Researcher: The target is a CdiI C-terminal domain-containing protein from Streptomyces: MDLSFWTLAYYSRSWERALRELEASENSTSCLISSITDPETANFIFCWPIYREGEAVHVQNSIIFLDGLEEEFNPQEPWRYVEARSLVDEDGNQISEWSTTISEVRRFRESIGGQ

The starting antibody Fv, numbered sequentially along its heavy (HC) and light (LC) chains, is: VH: QVQLQQSGPRLVRPSQTLSLTCAISGDSITKKHVIWNWIRQSPSRGLEWLGYTLLNSRWYNDYAVSVKSRITVNPDTSRNQFTLQLNSVTPEDTALYYCARFRPTQSFQYWGQGTLVTVSS VL: QSALTQPASVSGSPGQSITISCTGTSSDIGGFLYVSWYQQHPDKAPKVLLYYVNVRASGVSSRFSGSKSGNTASLTISGLQAEDQADYHCSSLDGNDTWVFGGGTKLTVL

Co-folded model of the target and the binder:
Amino acid sequence: MDLSFWTLAYYSRSWERALRELEASENSTSCLISSITDPETANFIFCWPIYREGEAVHVQNSIIFLDGLEEEFNPQEPWRYVEARSLVDEDGNQISEWSTTISEVRRFRESIGGQ
Amino acid sequence: QVQLQQSGPRLVRPSQTLSLTCAISGDSITKKHVIWNWIRQSPSRGLEWLGYTLLNSRWYNDYAVSVKSRITVNPDTSRNQFTLQLNSVTPEDTALYYCARFRPTQSFQYWGQGTLVTVSS
Amino acid sequence: QSALTQPASVSGSPGQSITISCTGTSSDIGGFLYVSWYQQHPDKAPKVLLYYVNVRASGVSSRFSGSKSGNTASLTISGLQAEDQADYHCSSLDGNDTWVFGGGTKLTVL
């Protein structure tokens, strides 16, 4: 993660907020910002889209392109920029993802922010 | 299949401009969520990222600090290609130049065949 | 000089496992998860093996695996084969939304 814009504490608070978004419903989407620089000058940021389906949680790798958004980028709500889950990219290649459970996500969230 | 085909001169004199072209087939330079890059390789520096162009609401560029004052990467949507210009070259710019496409789900999966450019008198 | 440090060479025998290290700083390997590994045979372009530390690219054998600890990333090749003889490069994002590369490691299969 890049620390030139956000401190570790900002990343931790952002992640805690994003993971809590998954707890709001059994079918939800969120996103962890994994690296952010100043949104006023950056072209894109790196993130992990997170897709919840009942007890199952799937995580992918992505980029949020900052220009061309309908509104100014809001780093407090990165899940607003996440595309629907797909297992195949536009080239026909399988999209790699990691799967876990909402219970494990809750344990991780409690370890970083809700302690 | 995505293919990147490079072209351009292999010998450039010091102080002149190095110009290379990367033609894209099996894909579009305006493809969403991709970044079009130039990377070079030399015995003394290894692989070195030089810069990119990408399309979102408009064309964006970013360049490595080491070359930022001398480099331009330009898209050409009508020919489905992008170019590298490196001004005021010296023998230290002698390298094998690659174009490459980056995606977060693939990294640099697609590379051109490489162009060895020699800068000498 | 490259931003990331790799050993210049490593060697192993068929069937063995070998590990190639890639050491950076808190501003690259230590601070970013987008760490990639590339295989390069002579006169060929690099071929991505891994990205995000340990995610295998499409079509890459499970013999290739990756890890990261602190400022050091590692590529492990198990069940070494003759065709694994190649140069191996690591890369990472850095704090300027750009990519930095290691100097490369020549793997010799004896």
């Amino acid at each position: 993660m890049d620390l030139s814009f956000w401190t570790l504490a900002y990343y931790s608070r952002s992640w805690e907020r994003a993971l809590r978004e998954l707890e709001a419903s059994e079918n939800s989407t969120s996103c962890l910002i994994s690296s952010i620089t100043d949104p006023e000058t950056a072209n894109f940021i790196f993130c992990w889209p997170i897709y919840r389906e009942g007890e199952a949680v799937h995580v992918q790798n992505s980029i949020i392109f900052l220009d061309g958004l309908e509104e100014e980028f809001n780093p407090q709500e990165p899940w607003r920029y996440v595309e629907a889950r797909s297992l195949v990219d536009e080239d026909g290649n399988q999209i790699s993802e990691w799967s876990t459970t909402i219970s494990e996500v809750r344990r991780f969230r409690e370890s970083i922010g809700g302690q | 299949q995505v293919q990147l085909q490079q072209s351009g001169p292999r010998l450039v004199r010091p102080s002149q401009t190095l110009s290379l072209t990367c033609a894209i087939s099996g894909d579009s330079i305006t493809k969403k969520h991709v970044i079009w890059n130039w990377i070079r390789q030399s015995p003394s520096r290894g692989l070195e990222w030089l810069g990119y162009t990408l399309l979102n609401s408009r064309w964006y560029n970013d360049y490595a600090v080491s070359v930022k004052s001398r480099i331009t990467v330009n898209p050409d949507t009508s020919r489905n290609q992008f170019t590298l210009q490196l001004n005021s070259v010296t023998p230290e710019d002698t390298a094998l130049y690659y174009c490459a496409r980056f995606r977060p789900t693939q990294s640099f999966q697609y590379w051109g065949q490489g162009t060895l450019v020699t800068v000498s008198s | 000089q490259s931003a990331l440090t790799q050993p210049a060479s490593v060697s192993g025998s068929p069937g063995q496992s070998i590990t190639i290290s890639c050491t950076g700083t808190s501003s690259d390997i230590g601070g970013f998860l987008y760490v990639s590994w590339y295989q390069q045979h002579p006169d060929k372009a690099p071929k991505v093996l891994l990205y995000y530390v340990n995610v295998r690219a499409s079509g890459v054998s499970s013999r290739f695996s990756g890890s990261k600890s602190g400022n050091t990333a590692s590529l492990t090749i198990s069940g070494l084969q003759a065709e694994d003889q190649a140069d191996y490069h690591c890369s990472s994002l850095d704090g300027n939304d750009t990519w930095v590369f290691g100097g490369g490691t020549k793997l010799t299969v004896l």

Modeller: Every structure and effect on binding here is a computational prediction, not a measurement.

Researcher: The first trial is LC Gly95 to Tyr. The glycine only grazes target Asp2 and Thr37. What happens?

Modeller: Predicted binding is essentially unchanged. The tyrosine merely brushes target Asp2, so its ring apparently finds little to grip. The start remains the parent sequence, on which each trial builds.

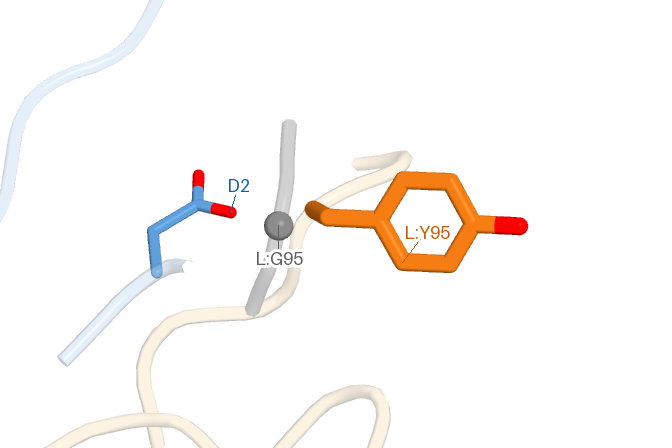
LC Gly95 to Tyr beside target Asp2, with the old residue gray, the new one orange and the target blue. These views use one predicted model apiece and draw its polar contacts as dashes; some don't hold up in repeat predictions, and the text doesn't count them.

Researcher: What about LC Tyr51 to Ser? This framework tyrosine hydrogen-bonds to target Ser96.

Modeller: Little difference is expected, so Tyr stays. Serine makes no lasting contact, suggesting that the bond is dispensable or offset by contacts gained elsewhere.

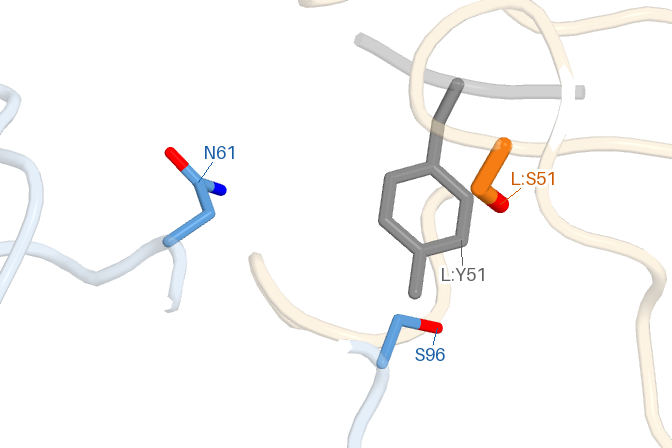
LC Tyr51 to Ser, with target Asn61 and Ser96.

Researcher: And HC Ile35 to Met, where CDR-H1 rests against target Phe44?

Modeller: It is expected to neither help nor hurt, and isn't kept. Methionine meets the same ring, so one aliphatic side chain seems as good as the other.

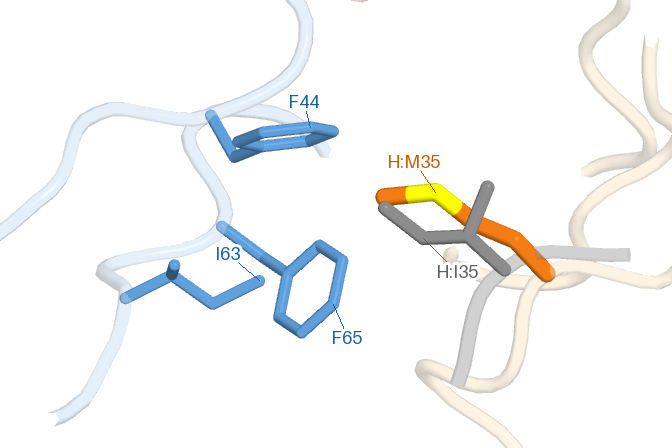
HC Ile35 to Met, with target Phe44, Ile63 and Phe65.

Researcher: In CDR-H2, HC Leu54 touches target Phe44 and Phe65. How does Leu54 to Tyr fare?

Modeller: The prediction stays level, and Leu remains. Tyrosine keeps both contacts, leans on target Asn43 and hydrogen-bonds to its backbone, but these additions bring no evident benefit.

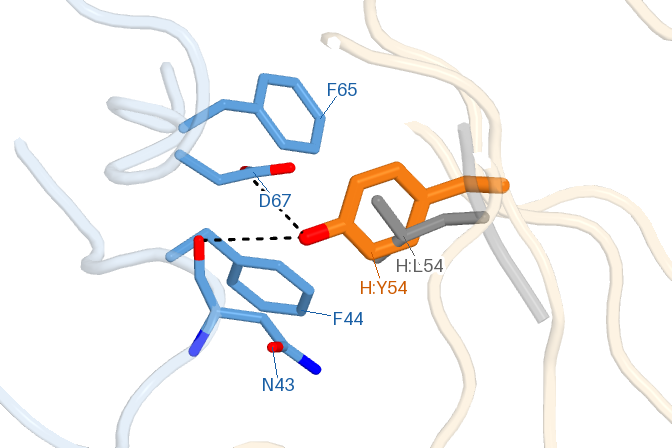
HC Leu54 to Tyr, with target Asn43, Phe44, Phe65 and Asp67.

Researcher: HC His33 to Arg? This CDR-H1 histidine lies against target Phe65 and hydrogen-bonds to Glu83.

Modeller: No real change is expected, so His stays. Arginine still touches target Phe65 and forms a salt bridge with Glu83, probably filling much the same role.

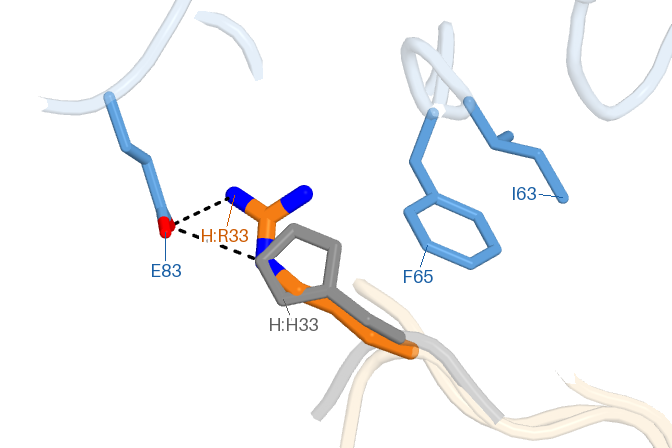
HC His33 to Arg, with target Ile63, Phe65 and Glu83.

Researcher: Take HC Arg101 to Asn, HC Gln106 to Thr and LC Tyr34 to Trp together. In CDR-H3, the arginine pairs with target Asp91 and the glutamine hydrogen-bonds to Asp89 and Asp91. The CDR-L1 tyrosine touches target Phe46.

Modeller: The set is predicted to be neutral and isn't adopted. The binder shifts: HC Asn101 has no steady partner, HC Thr106 meets target Asn93, and LC Trp34 spans target Phe46, Asn61, Ser62 and Ile63. Broader packing may compensate for lost polar bonds.

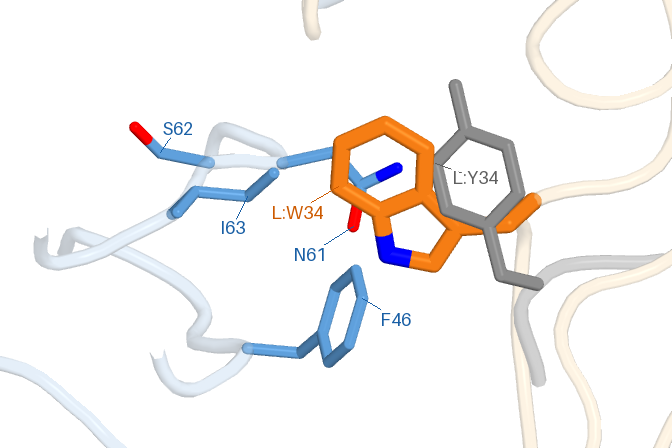
LC Tyr34 to Trp, with target Phe46, Asn61, Ser62 and Ile63.

Researcher: What of HC Ile35 to Phe, HC Leu54 to Val and, in CDR-L3, LC Leu93 to Tyr? On the target, the first touches Phe44, the second Phe44 and Phe65, and the third Phe46.

Modeller: Together they are expected to help greatly, and all enter the parent sequence. HC Phe35 covers target Phe44, Ile63 and Phe65, HC Val54 just skims Phe65, and LC Tyr93 reaches both Phe44 and Phe46. Aromatic rings probably fit this hydrophobic strand surface well, perhaps with valine making room, though no single replacement can take the credit.

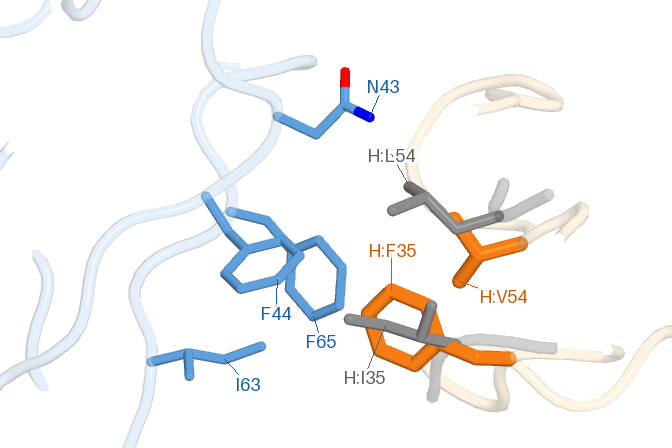
HC Ile35 to Phe and Leu54 to Val, with target Asn43, Phe44, Ile63 and Phe65.

Researcher: HC Thr105 in CDR-H3 sits against target Asp89 and hydrogen-bonds to it. What does Thr105 to Lys do?

Modeller: It is expected to hurt badly, so Thr stays. The complex cannot be modelled reliably, leaving the new contacts unknown. Lysine may be too long for this spot despite its complementary charge.

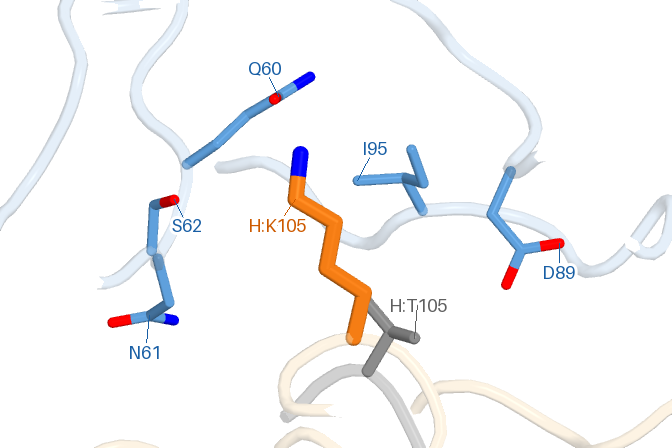
HC Thr105 to Lys, with target Gln60, Asn61, Ser62, Asp89 and Ile95.

Researcher: How about HC Lys32 to Arg, Ser57 to Thr and Phe102 to Tyr? In the parent sequence, the serine grazes target Asp67 and Gly68, while the others have no steady target contact.

Modeller: Predicted binding falls sharply, and none is kept. HC Thr57 rests on target Asp67 and hydrogen-bonds to it, while the other two still lack partners. LC Gly31 loses backbone bonds to target Asp2 and Ser35, which may matter, but this trial cannot assign blame.

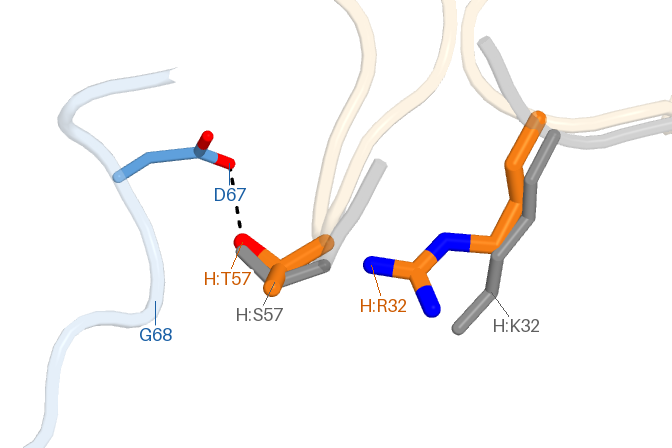
HC Ser57 to Thr and Lys32 to Arg, with target Asp67 and Gly68.

Researcher: And HC Asn61 to Thr, where CDR-H2 lightly touches target Asn43?

Modeller: That comes out about even in the prediction, so Asn remains. Threonine's contact is just as faint, suggesting a peripheral side chain.

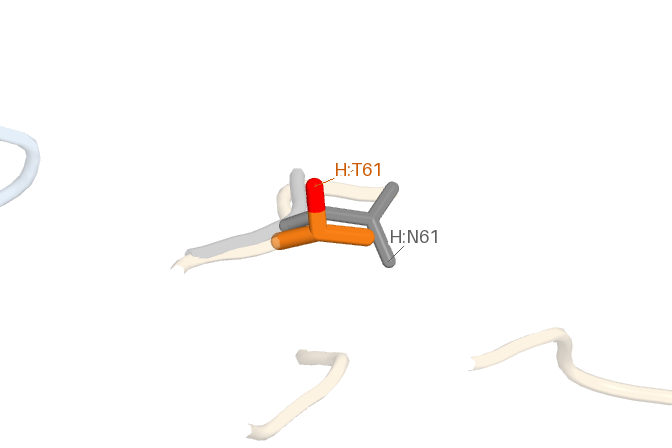
HC Asn61 to Thr, with no target residue near enough to show.

Researcher: LC Leu33 in CDR-L1 leans on target Trp48. What follows from Leu33 to Asn?

Modeller: This replacement is expected to help, and joins the parent sequence. Asparagine only brushes target Ser34, Phe46, Trp48 and Asn61, but neighbouring LC Phe32 gains contact with target Thr37. The benefit may be indirect, through how the loop settles.

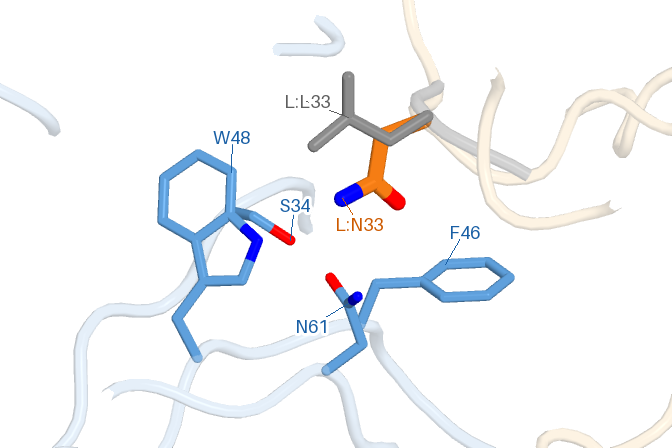
LC Leu33 to Asn, with target Ser34, Phe46, Trp48 and Asn61.

Researcher: What about HC Phe102 to Tyr alone? This CDR-H3 ring currently has no stable target contact.

Modeller: Alone, it is expected to hurt severely, so Phe stays. Tyrosine has no steady partner either, so direct contacts don't explain the result. Its hydroxyl may disturb packing within the antibody, which could also account for the earlier loss with this replacement.

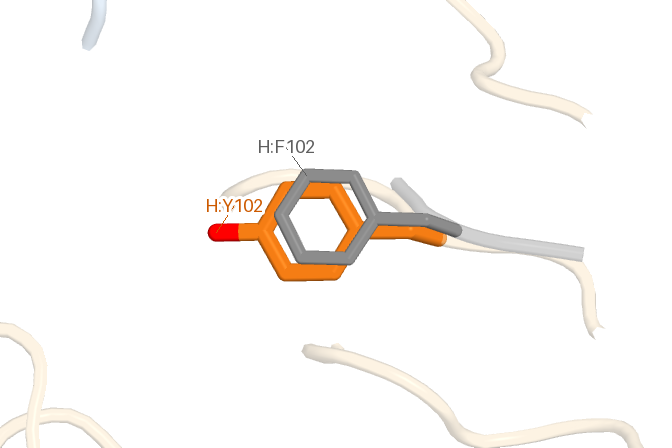
HC Phe102 to Tyr, with no target residue near enough to show.

Researcher: HC Gln106 to Phe? The glutamine hydrogen-bonds to target Asp89 and Asp91 and touches Asn93.

Modeller: A large drop is predicted, and Gln is retained. The ring lies against target Asp89, Asn93 and Gln94, while HC Thr105 loses its hold on Asp89. Since threonine at HC position 106 is tolerated in an earlier combination, the likely trouble is hydrophobic bulk against an acidic loop.

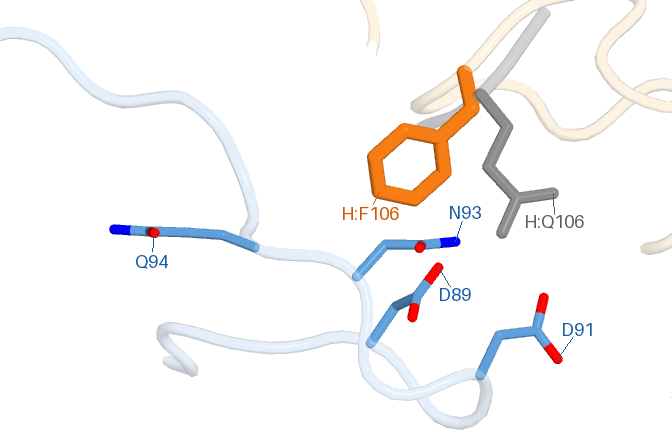
HC Gln106 to Phe, with target Asp89, Asp91, Asn93 and Gln94.

Researcher: In CDR-L2, LC Val55 contacts target Ser96. How does Val55 to Leu compare?

Modeller: It is expected to hurt considerably and is dropped. Leucine still meets target Ser96, but HC Thr105 no longer rests on target Asp89. The longer side chain may nudge the interface, though the cause is unclear.

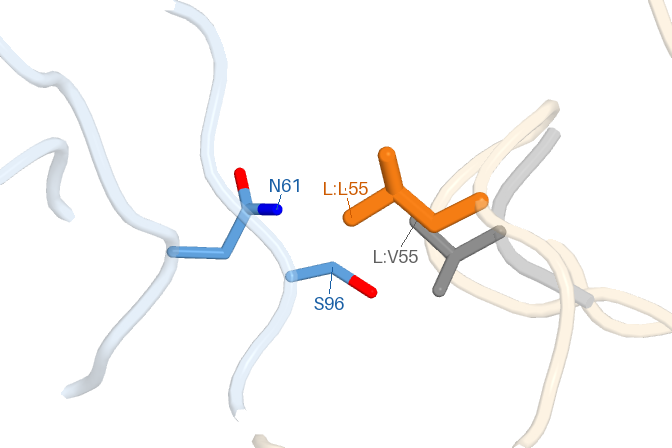
LC Val55 to Leu, with target Asn61 and Ser96.

Researcher: Consider HC Phe35 to His, HC Arg103 to Tyr and LC Tyr93 to Trp. On the target, the first covers Phe44, Ile63 and Phe65, the second forms salt bridges with Glu90 and Asp91, and the third touches Phe44 and Phe46.

Modeller: The combination is expected to hurt greatly, so the parent sequence stands. LC Trp93 keeps both partners, but HC His35 only skims target Phe44 and Phe65, and HC Tyr103 grazes target Asp89 and Glu90. Thinner packing and lost salt bridges could both contribute.

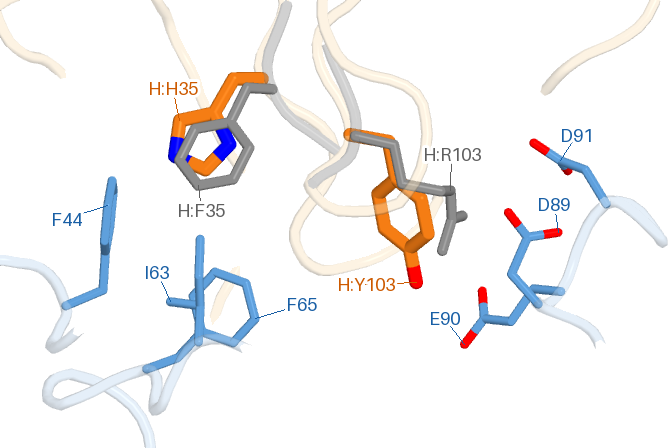
HC Phe35 to His and Arg103 to Tyr, with target Phe44, Ile63, Phe65, Asp89, Glu90 and Asp91.

Researcher: And HC Tyr60 to Leu, where CDR-H2 lies against target Asp67?

Modeller: Leucine is expected to help, and is kept. It touches target Asn43, Phe65 and Asp67, and the HC Asn61 backbone gains a hydrogen bond to target Asn43, although HC Gln106 loses its bond to target Asp91. The smaller side chain probably fits the hydrophobic patch's edge more snugly.

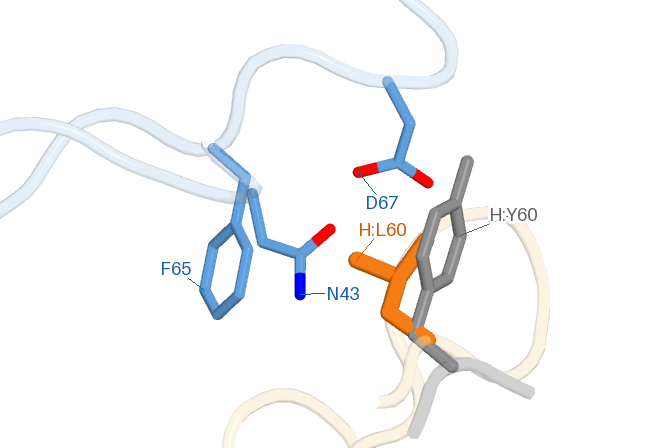
HC Tyr60 to Leu, with target Asn43, Phe65 and Asp67.

Researcher: Which variant ranks highest overall?

Modeller: The one carrying HC Phe35, Val54 and Leu60 with LC Asn33 and Tyr93, predicted to bind far better than the start: VH: QVQLQQSGPRLVRPSQTLSLTCAISGDSITKKHVFWNWIRQSPSRGLEWLGYTVLNSRWLNDYAVSVKSRITVNPDTSRNQFTLQLNSVTPEDTALYYCARFRPTQSFQYWGQGTLVTVSS VL: QSALTQPASVSGSPGQSITISCTGTSSDIGGFNYVSWYQQHPDKAPKVLLYYVNVRASGVSSRFSGSKSGNTASLTISGLQAEDQADYHCSSYDGNDTWVFGGGTKLTVL

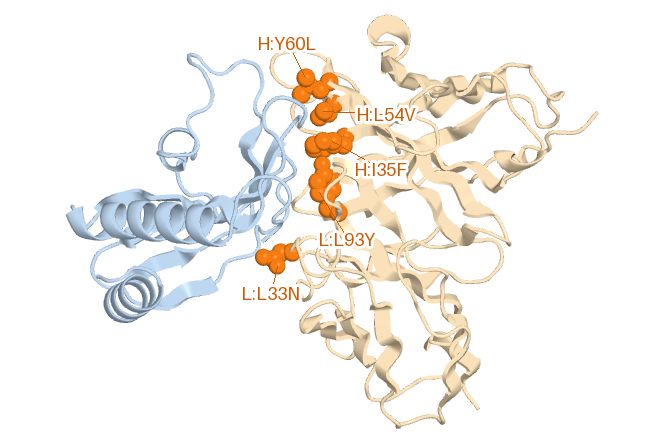
The final complex, with the target pale blue, the binder pale orange and side chains differing from the start as orange spheres.

Researcher: What does this target want from a binder?

Modeller: The predictions favor hydrophobic cover over target Phe44, Phe46, Ile63 and Phe65. That comes from aromatic HC Phe35 and LC Tyr93 with small HC Val54, supported as a set, plus HC Leu60 at the edge. The target's acidic loop, Asp89 to Asp91, suits positive HC Arg101 and Arg103 and polar Thr105, although Arg101 appears replaceable in one combination. Around the rim, HC Asn56 and Ser57 hydrogen-bond to target Asp67, and Asn is favored over Leu at LC position 33.

The predictions disfavor Lys at HC position 105, Phe at HC 106, Tyr at HC 102 and Leu at LC 55. Each is larger than the residue it replaces, so even modest added bulk in these places deserves caution.